# Editing a minibinder against a GAF domain-containing protein

The target is a GAF domain-containing protein from Desulfuromonadales.

Target sequence: MSQNLALSSTVINLSDNFDDLLESLSTLQQLGDLRADILDEQQILRESLHILYQSYKATSCTIYVWPSEQTKRTLPTATQSLIAIDSNGIIHQRAATKNEFLFIESTVTEQSMQHCDDCATLGNEYQCTAYEKSIISVPIKIKDQLAGVITISHSNRAHFNSWGYRLMQIFSTFLSQQLTICRLEKQLKK

Starting minibinder: MRRRRLIRLATLFIDQMPFSDDEKEAFYELADAYFASRPDDADFEEFKDYMRENFGAYLERRLQ

Backbone model:
């Protein structure tokens, strides 16, 4: 009786973590399945945005990647043009929002993931908007050098959890590997 | 090649989550069994469904 009840409780408790694990593996598998040996860098970024958008059910996802010839992490200034997918699900280029810019700047400065459950709790320089209540921003690093930034946001506060934070860090690592392949293939074709 | 990638990915997450050693080993054992009889490019969505349907029962048997 008690052994079976404990086992049932274990299975019930495991089901949420287990589903999160499987969905995280599915997200990373989709990224890893991208043919970086055939696709160019912009195609990899577009597909990565689709994967992030669907996986996180995000309101917005953006990626900026510095050109491969750039050797310095020099952008405390806003990224002027991001590749983005917004609530309409269409990929396009646009300027960062004020909150996106501030999170990108913080991510570049700290060289680590930045996140917030509710932007309304931040200082006056942040905007309380209907679209950007929770945010994650992570660096993309190639050979330990900053190569870009990923930012995702949601219109609900506290939309992202610890699984989401861990998945985003790992996603960025896998994306950096895919970008490296793209860059090496481009070099070889010269 | 899908099996090695799956194990590596699972390890990256499982170390961050409250899974017991028995749960981790059960996951790897069942995943290996799934891929042992299937081609390397087996459908990952089918794998997810299989794991959702079978992992609980497998873990129970393993703990006995």
């Amino acid at each position: 009786m008690s052994q079976n009840l404990a086992l049932s409780s274990t299975v019930i408790n495991l089901s949420d973590n287990f589903d999160d694990l499987l969905e995280s593996l599915s997200t990373l598998q989709q990224l890893g399945d991208l043919r970086a040996d055939i696709l160019d860098e912009q195609q990899i970024l577009r597909e990565s945005l689709h994967i992030l958008y669907q996986s996180y059910k995000a309101t917005s996802c953006t990626i900026y990647v510095w050109p491969s010839e750039q050797t310095k992490r020099t952008l405390p200034t806003a990224t002027q043009s991001l590749i983005a997918i917004d609530s309409n699900g269409i990929i396009h280029q646009r300027a960062a929002t004020k909150n996106e810019f501030l999170f990108i700047e913080s991510t570049v400065t700290e060289q680590s993931m930045q996140h917030c459950d509710d932007c309304a709790t931040l200082g006056n320089e942040y905007q309380c908007t209907a679209y950007e209540k929770s945010i994650i921003s992570v660096p993309i690093k190639i050979k330990d050098q900053l190569a870009g930034v990923i930012t995702i946001s949601h219109s609900n506060r506290a939309h992202f959890n610890s699984w989401g934070y861990r998945l985003m860090q790992i996603f960025s690592t896998f994306l950096s590997q895919q970008l490296t392949i793209c860059r090496l293939e481009k070099q070889l074709k010269k | 090649m899908r099996r090695r990638r799956l194990i590596r990915l699972a390890t990256l997450f499982i170390d961050q989550m409250p899974f017991s050693d028995d749960e981790k080993e059960a996951f790897y054992e069942l995943a290996d069994a799934y891929f042992a009889s299937r081609p390397d490019d087996a459908d990952f969505e089918e794998f997810k469904d299989y794991m959702r349907e079978n992992f609980g029962a497998y873990l129970e048997r393993r703990l006995q």

All structures and binding effects described here were predicted by computation, and none was measured.

## Trial 1: E60->A and L63->M

In the variant with E60->A and L63->M, predicted recognition of the target was about equal to that of the baseline, the starting design. Both positions lie in the binder's third helix. E60 had only grazed target L7 and V11, and neither A60 nor either side chain at 63 made lasting contact. These positions probably contributed little, and the edits were not kept.

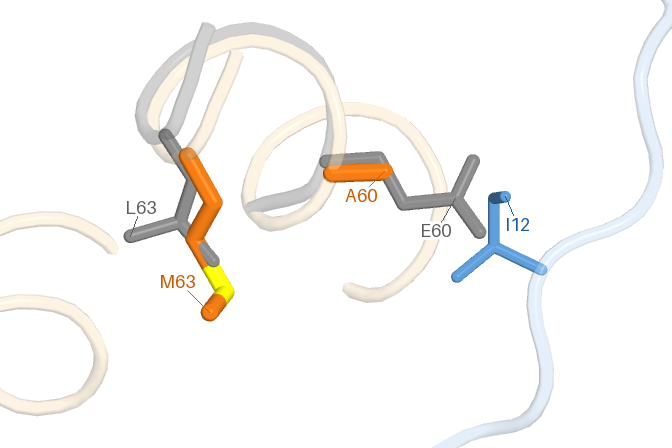
E60->A and L63->M near target I12, with the old binder laid onto the new pose, old side chains gray, new ones orange and target residues blue. Throughout, dashed lines are the polar contacts of just the one model drawn; the discussion ignores those that don't recur across predictions.

## Trial 2: F27->Y and R52->Y

Against the baseline, F27->Y with R52->Y likely lost on binding. Binder F27, in the second helix, had rested against target F18 and L21. Binder R52, in the third, had formed salt bridges with target D19 and E23. The variant could not be placed reliably, so its contacts are unknown. A hydroxyl in a greasy patch or the loss of charge pairing could each have been costly.

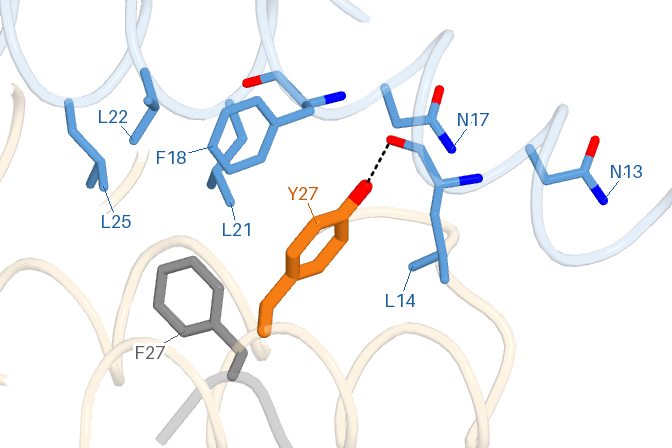
F27->Y with target N13, L14, N17, F18, L21, L22 and L25.

## Trial 3: M17->W and K48->V

With M17->W and K48->V present, the binder's hold was predicted to loosen. M17, in the loop after the binder's first helix, had touched target S162 and W163. K48, in its third helix, had lain against target L22 and S26 and paired with target E23. Again no trustworthy pose emerged. Tryptophan may have crowded the loop, and valine cannot form a salt bridge, but the two effects were not separated.

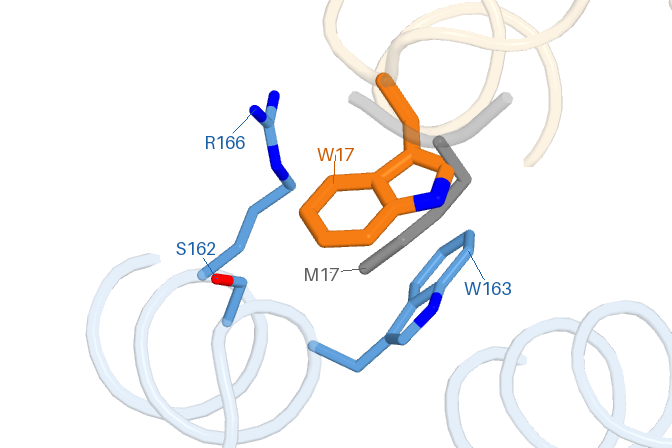
M17->W with target S162, W163 and R166.

## Trial 4: L9->M

Following L9->M, the complex showed improved binding in the model. L9, in the binder's first helix, had contacted target L28 and F174. Methionine retained both and also reached target Q29, while binder L12 gained contact with target F174. A longer, unbranched side chain plausibly fitted this surface better while remaining hydrophobic. The variant became the baseline.

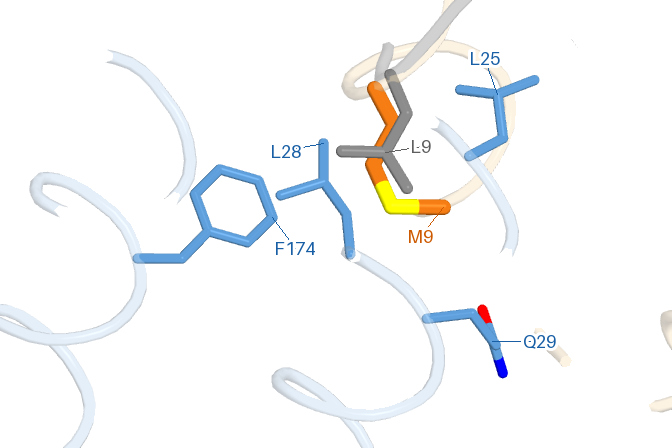
L9->M with target L25, L28, Q29 and F174.

## Trial 5: M9->N and M51->V

In the variant with M9->N and M51->V, predicted recognition was poorer than in the baseline. Binder N9 still met target L28 and F174 but no longer reached Q29. In the binder's third helix, V51 kept target L22 but lost F18. Both replacements were shorter, and either could have left hydrophobic surface less well covered. Both methionines stayed.

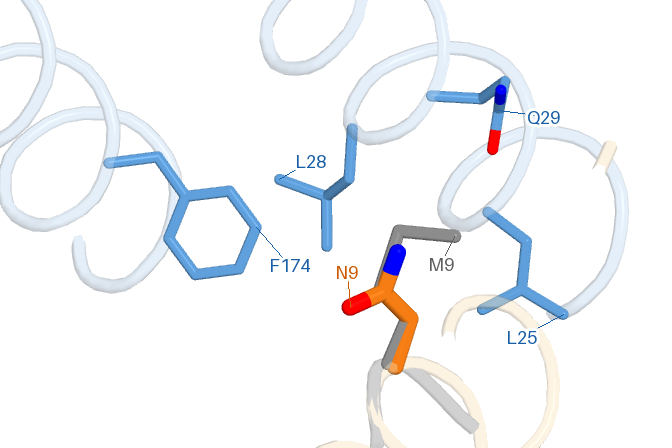
M9->N with target L25, L28, Q29 and F174.

## Trial 6: F13->L and S37->D

Against the baseline, F13->L with S37->D likely won on binding by a wide margin. F13, in the binder's first helix, had sat among target L21, S24, L25, L28, W163, R166, L167 and I170. Leucine gave up R166, L167 and I170, yet other binder residues gained: R5 met target D33, L6 met target L25, and Q16 formed a backbone hydrogen bond with target R166.

The smaller side chain may have let the helix settle more comfortably. Binder position 37, in a loop, stayed clear of the target, though an indirect contribution from D37 cannot be excluded. Both edits entered the baseline.

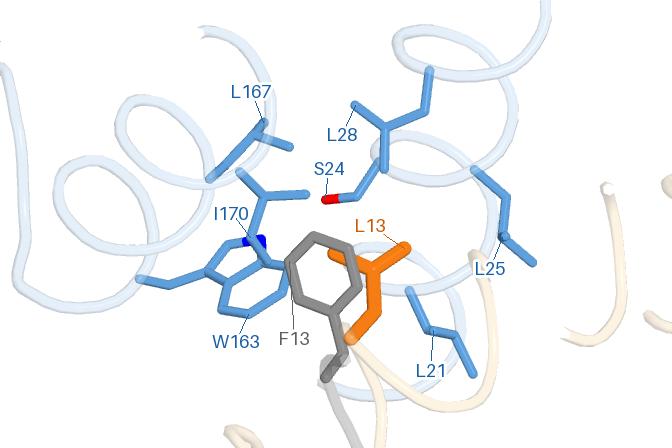
F13->L with target L21, S24, L25, L28, W163, L167 and I170.

## Trial 7: M9->E and F55->W

With M9->E and F55->W present, the binder's predicted grip stayed about the same. Binder E9 preserved contact with target L28 and F174 and hydrogen-bonded to Q29. In the binder's third helix, W55 kept target F18 but lost L14. Glutamate's carbon stem may have stood in for methionine, or gains and losses may have cancelled. Neither edit was kept.

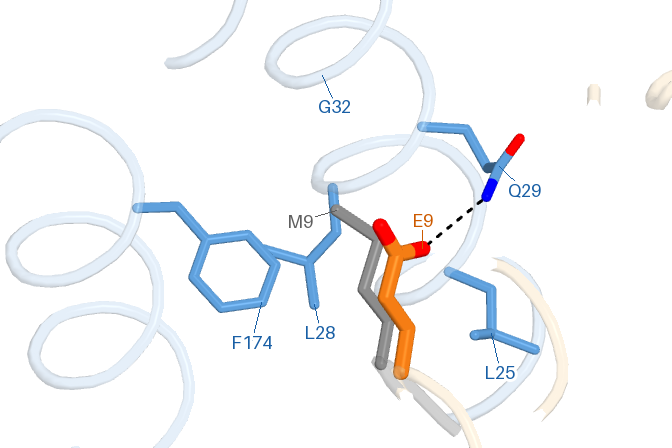
M9->E with target L25, L28, Q29, G32 and F174.

## Trial 8: R5->L

Following R5->L, the complex showed impaired binding in the model. R5, early in the binder's first helix, had formed a salt bridge with target D33 and hydrogen bonds to Q29 and the backbone of G32. Leucine made no persistent contact. This lone edit suggests that arginine's reach, charge and hydrogen-bond donors suited that polar patch, and R5 stayed.

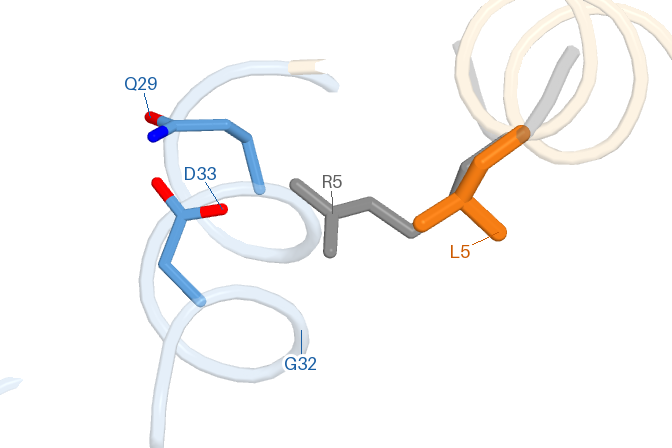
R5->L with target Q29, G32 and D33.

## Trial 9: L12->A and M17->G

In the variant with L12->A and M17->G, predicted recognition improved over the baseline. In the binder's first helix, A12 touched target I170, whereas L12 had touched F174. Binder M17 had by now been lying against target N17, D20, L21 and W163, while glycine merely brushed R166. Binder F19 regained a contact with target W163.

Removing bulk may have allowed a closer approach, and glycine may have let the loop bend more easily, but neither edit was tested alone. Both joined the baseline.

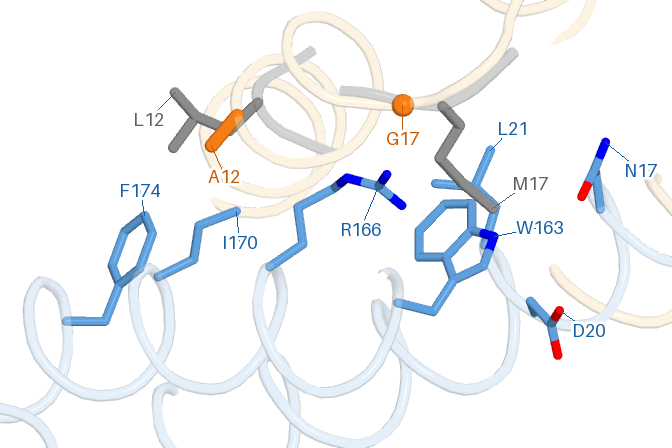
L12->A and M17->G with target N17, D20, L21, W163, R166, I170 and F174.

## Trial 10: R5->L and R62->L

Against the baseline, R5->L with R62->L likely lost on binding. This time binder L5 touched target G32 and F174, but the salt bridge and hydrogen bonds were again gone. Position 62, in the binder's third helix, engaged the target in neither form. Together with trial 8, this suggests that nonpolar contact could not replace arginine's polar bonds.

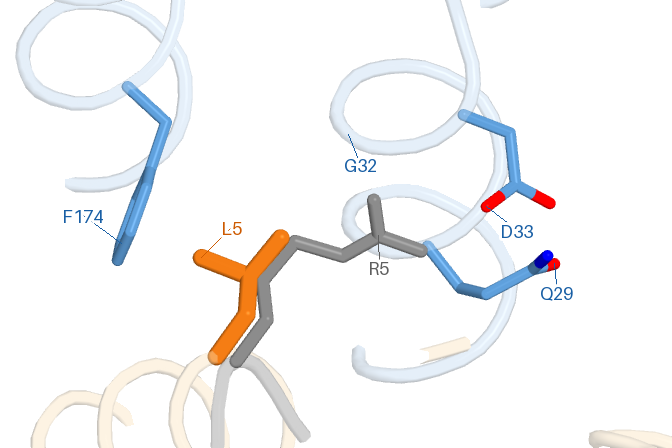
R5->L with target Q29, G32, D33 and F174.

## Trial 11: M9->W and M51->W

With M9->W and M51->W present, the binder's hold was predicted to loosen sharply. Binder W9 kept target L28 and F174 and exchanged Q29 for I170, while binder W51 still contacted target F18 and L22. Nearby, binder R5 lost its hydrogen bonds to target Q29 and G32. The large rings may have displaced the binder enough to disturb these bonds, although the share of each is unknown.

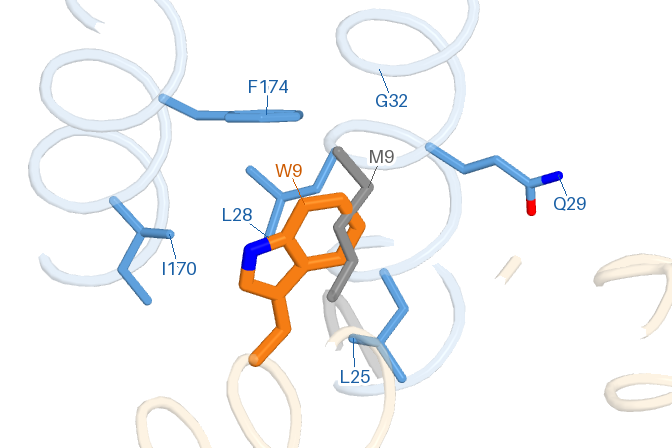
M9->W with target L25, L28, Q29, G32, I170 and F174.

## Trial 12: Q16->D and F27->I

Following Q16->D and F27->I, the modelled complex showed severely impaired binding. At the end of the binder's first helix, D16 traded a backbone hydrogen bond with target R166 for a salt bridge. Binder I27 still touched target F18 and L21. Elsewhere, binder L6 and A10 lost target L25, and binder R5 lost its hydrogen bond to target Q29. The edited sites' contacts explain little, but these distant losses suggest that the first helix shifted.

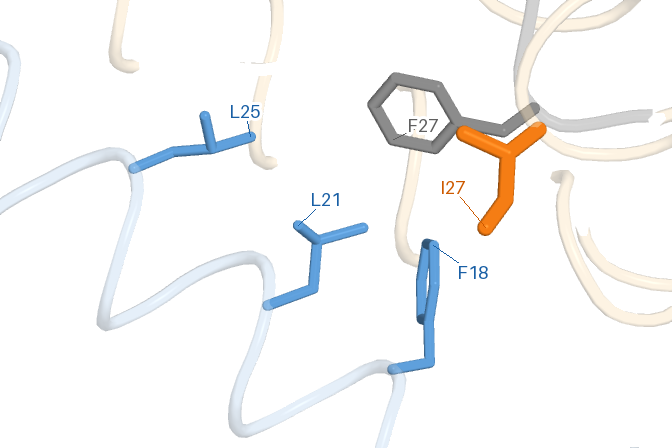
F27->I with target F18, L21 and L25.

## Trial 13: R3->K and S20->T

In the variant with R3->K and S20->T, predicted recognition roughly matched the baseline. Neither binder position, 3 in the first helix or 20 in the following loop, had stable target contact before or after. Conservative swaps away from the interface apparently mattered little, and they were not kept.

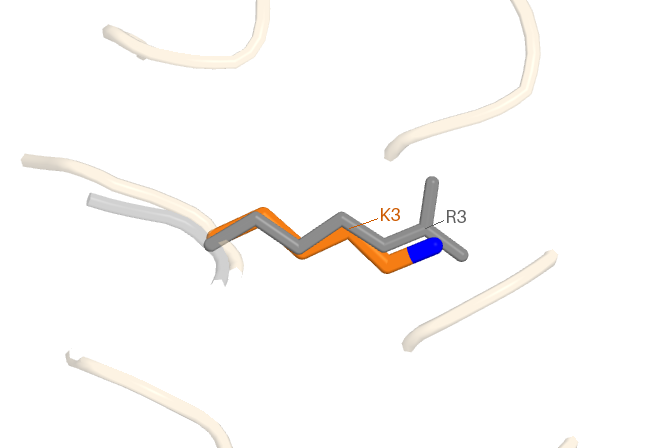
R3->K, with no target residue near enough to be drawn.

## Trial 14: F27->D

Against the baseline, F27->D likely lost heavily on binding. Binder F27 had covered target F18 and L21, whereas aspartate scarcely reached F18. Binder A10 also lost target L25, and binder R5 its hydrogen bond to target Q29. A short, charged side chain probably left the hydrophobic patch poorly filled and unsettled the surrounding interface. F27 stayed.

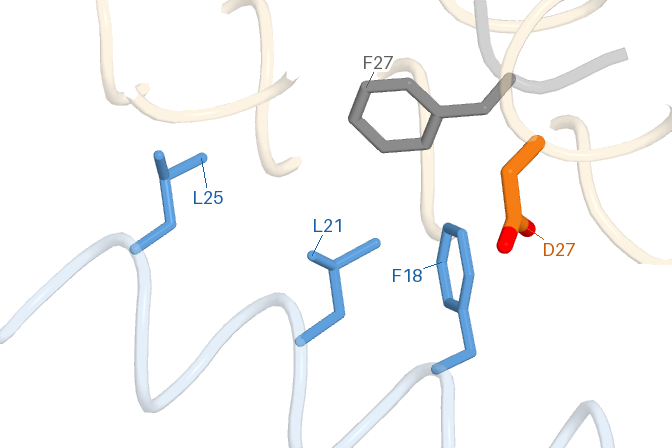
F27->D with target F18, L21 and L25.

## Trial 15: R2->Y and M9->N

With R2->Y and M9->N present, the binder's hold was predicted to weaken. Position 2, in the binder's first helix, had no regular target contact either way. Binder N9 touched target L28 and F174 and hydrogen-bonded to Q29, but binder R8 lost its hydrogen bond to target Q177. Given the tie with E9, short reach may explain this better than polarity, though asparagine was never tried alone. The baseline stood.

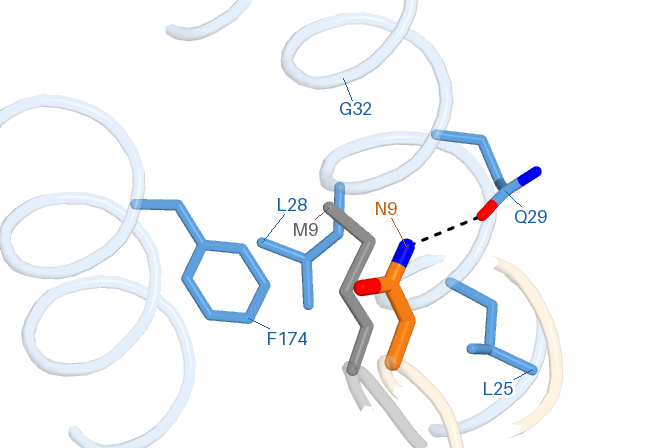
M9->N with target L25, L28, Q29, G32 and F174.

## What the target wants from a binder

The best design came from trial 9 and carried L9->M, L12->A, F13->L, M17->G and S37->D. It was predicted to bind far better than the starting design, with a confidently modelled interface.

Final minibinder: MRRRRLIRMATALIDQGPFSDDEKEAFYELADAYFADRPDDADFEEFKDYMRENFGAYLERRLQ

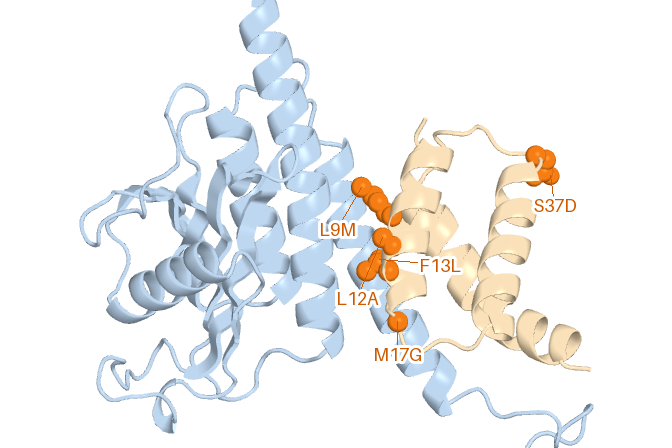
The final complex, with the target pale blue, the binder pale orange and side chains that differ from the start as orange spheres.

The predictions favor hydrophobic side chains of well-matched size across the target's helical face. Binder L13 sat among target L21, L25, L28, W163 and I170, and flexible M9 reached target L28, Q29 and F174. Binder F27, M51 and F55 covered target F18, and every variant that replaced F27 fared worse. Small residues at binder positions 12 and 17 were favored as a pair.

Around this core, the predictions favor long polar side chains: binder R5 for target Q29, G32 and D33 and, on less direct evidence, binder K48 and R52 for target E23, with R52 also reaching D19.

The computed results argue against leucine at binder position 5 and aspartate at 27. More tentatively, since these edits came in pairs, they discourage asparagine at 9, valine at 51 and tryptophan at 9, 17 or 51. Extra bulk or a new salt bridge did not ensure better predicted binding, particularly when the first helix lost its existing contacts.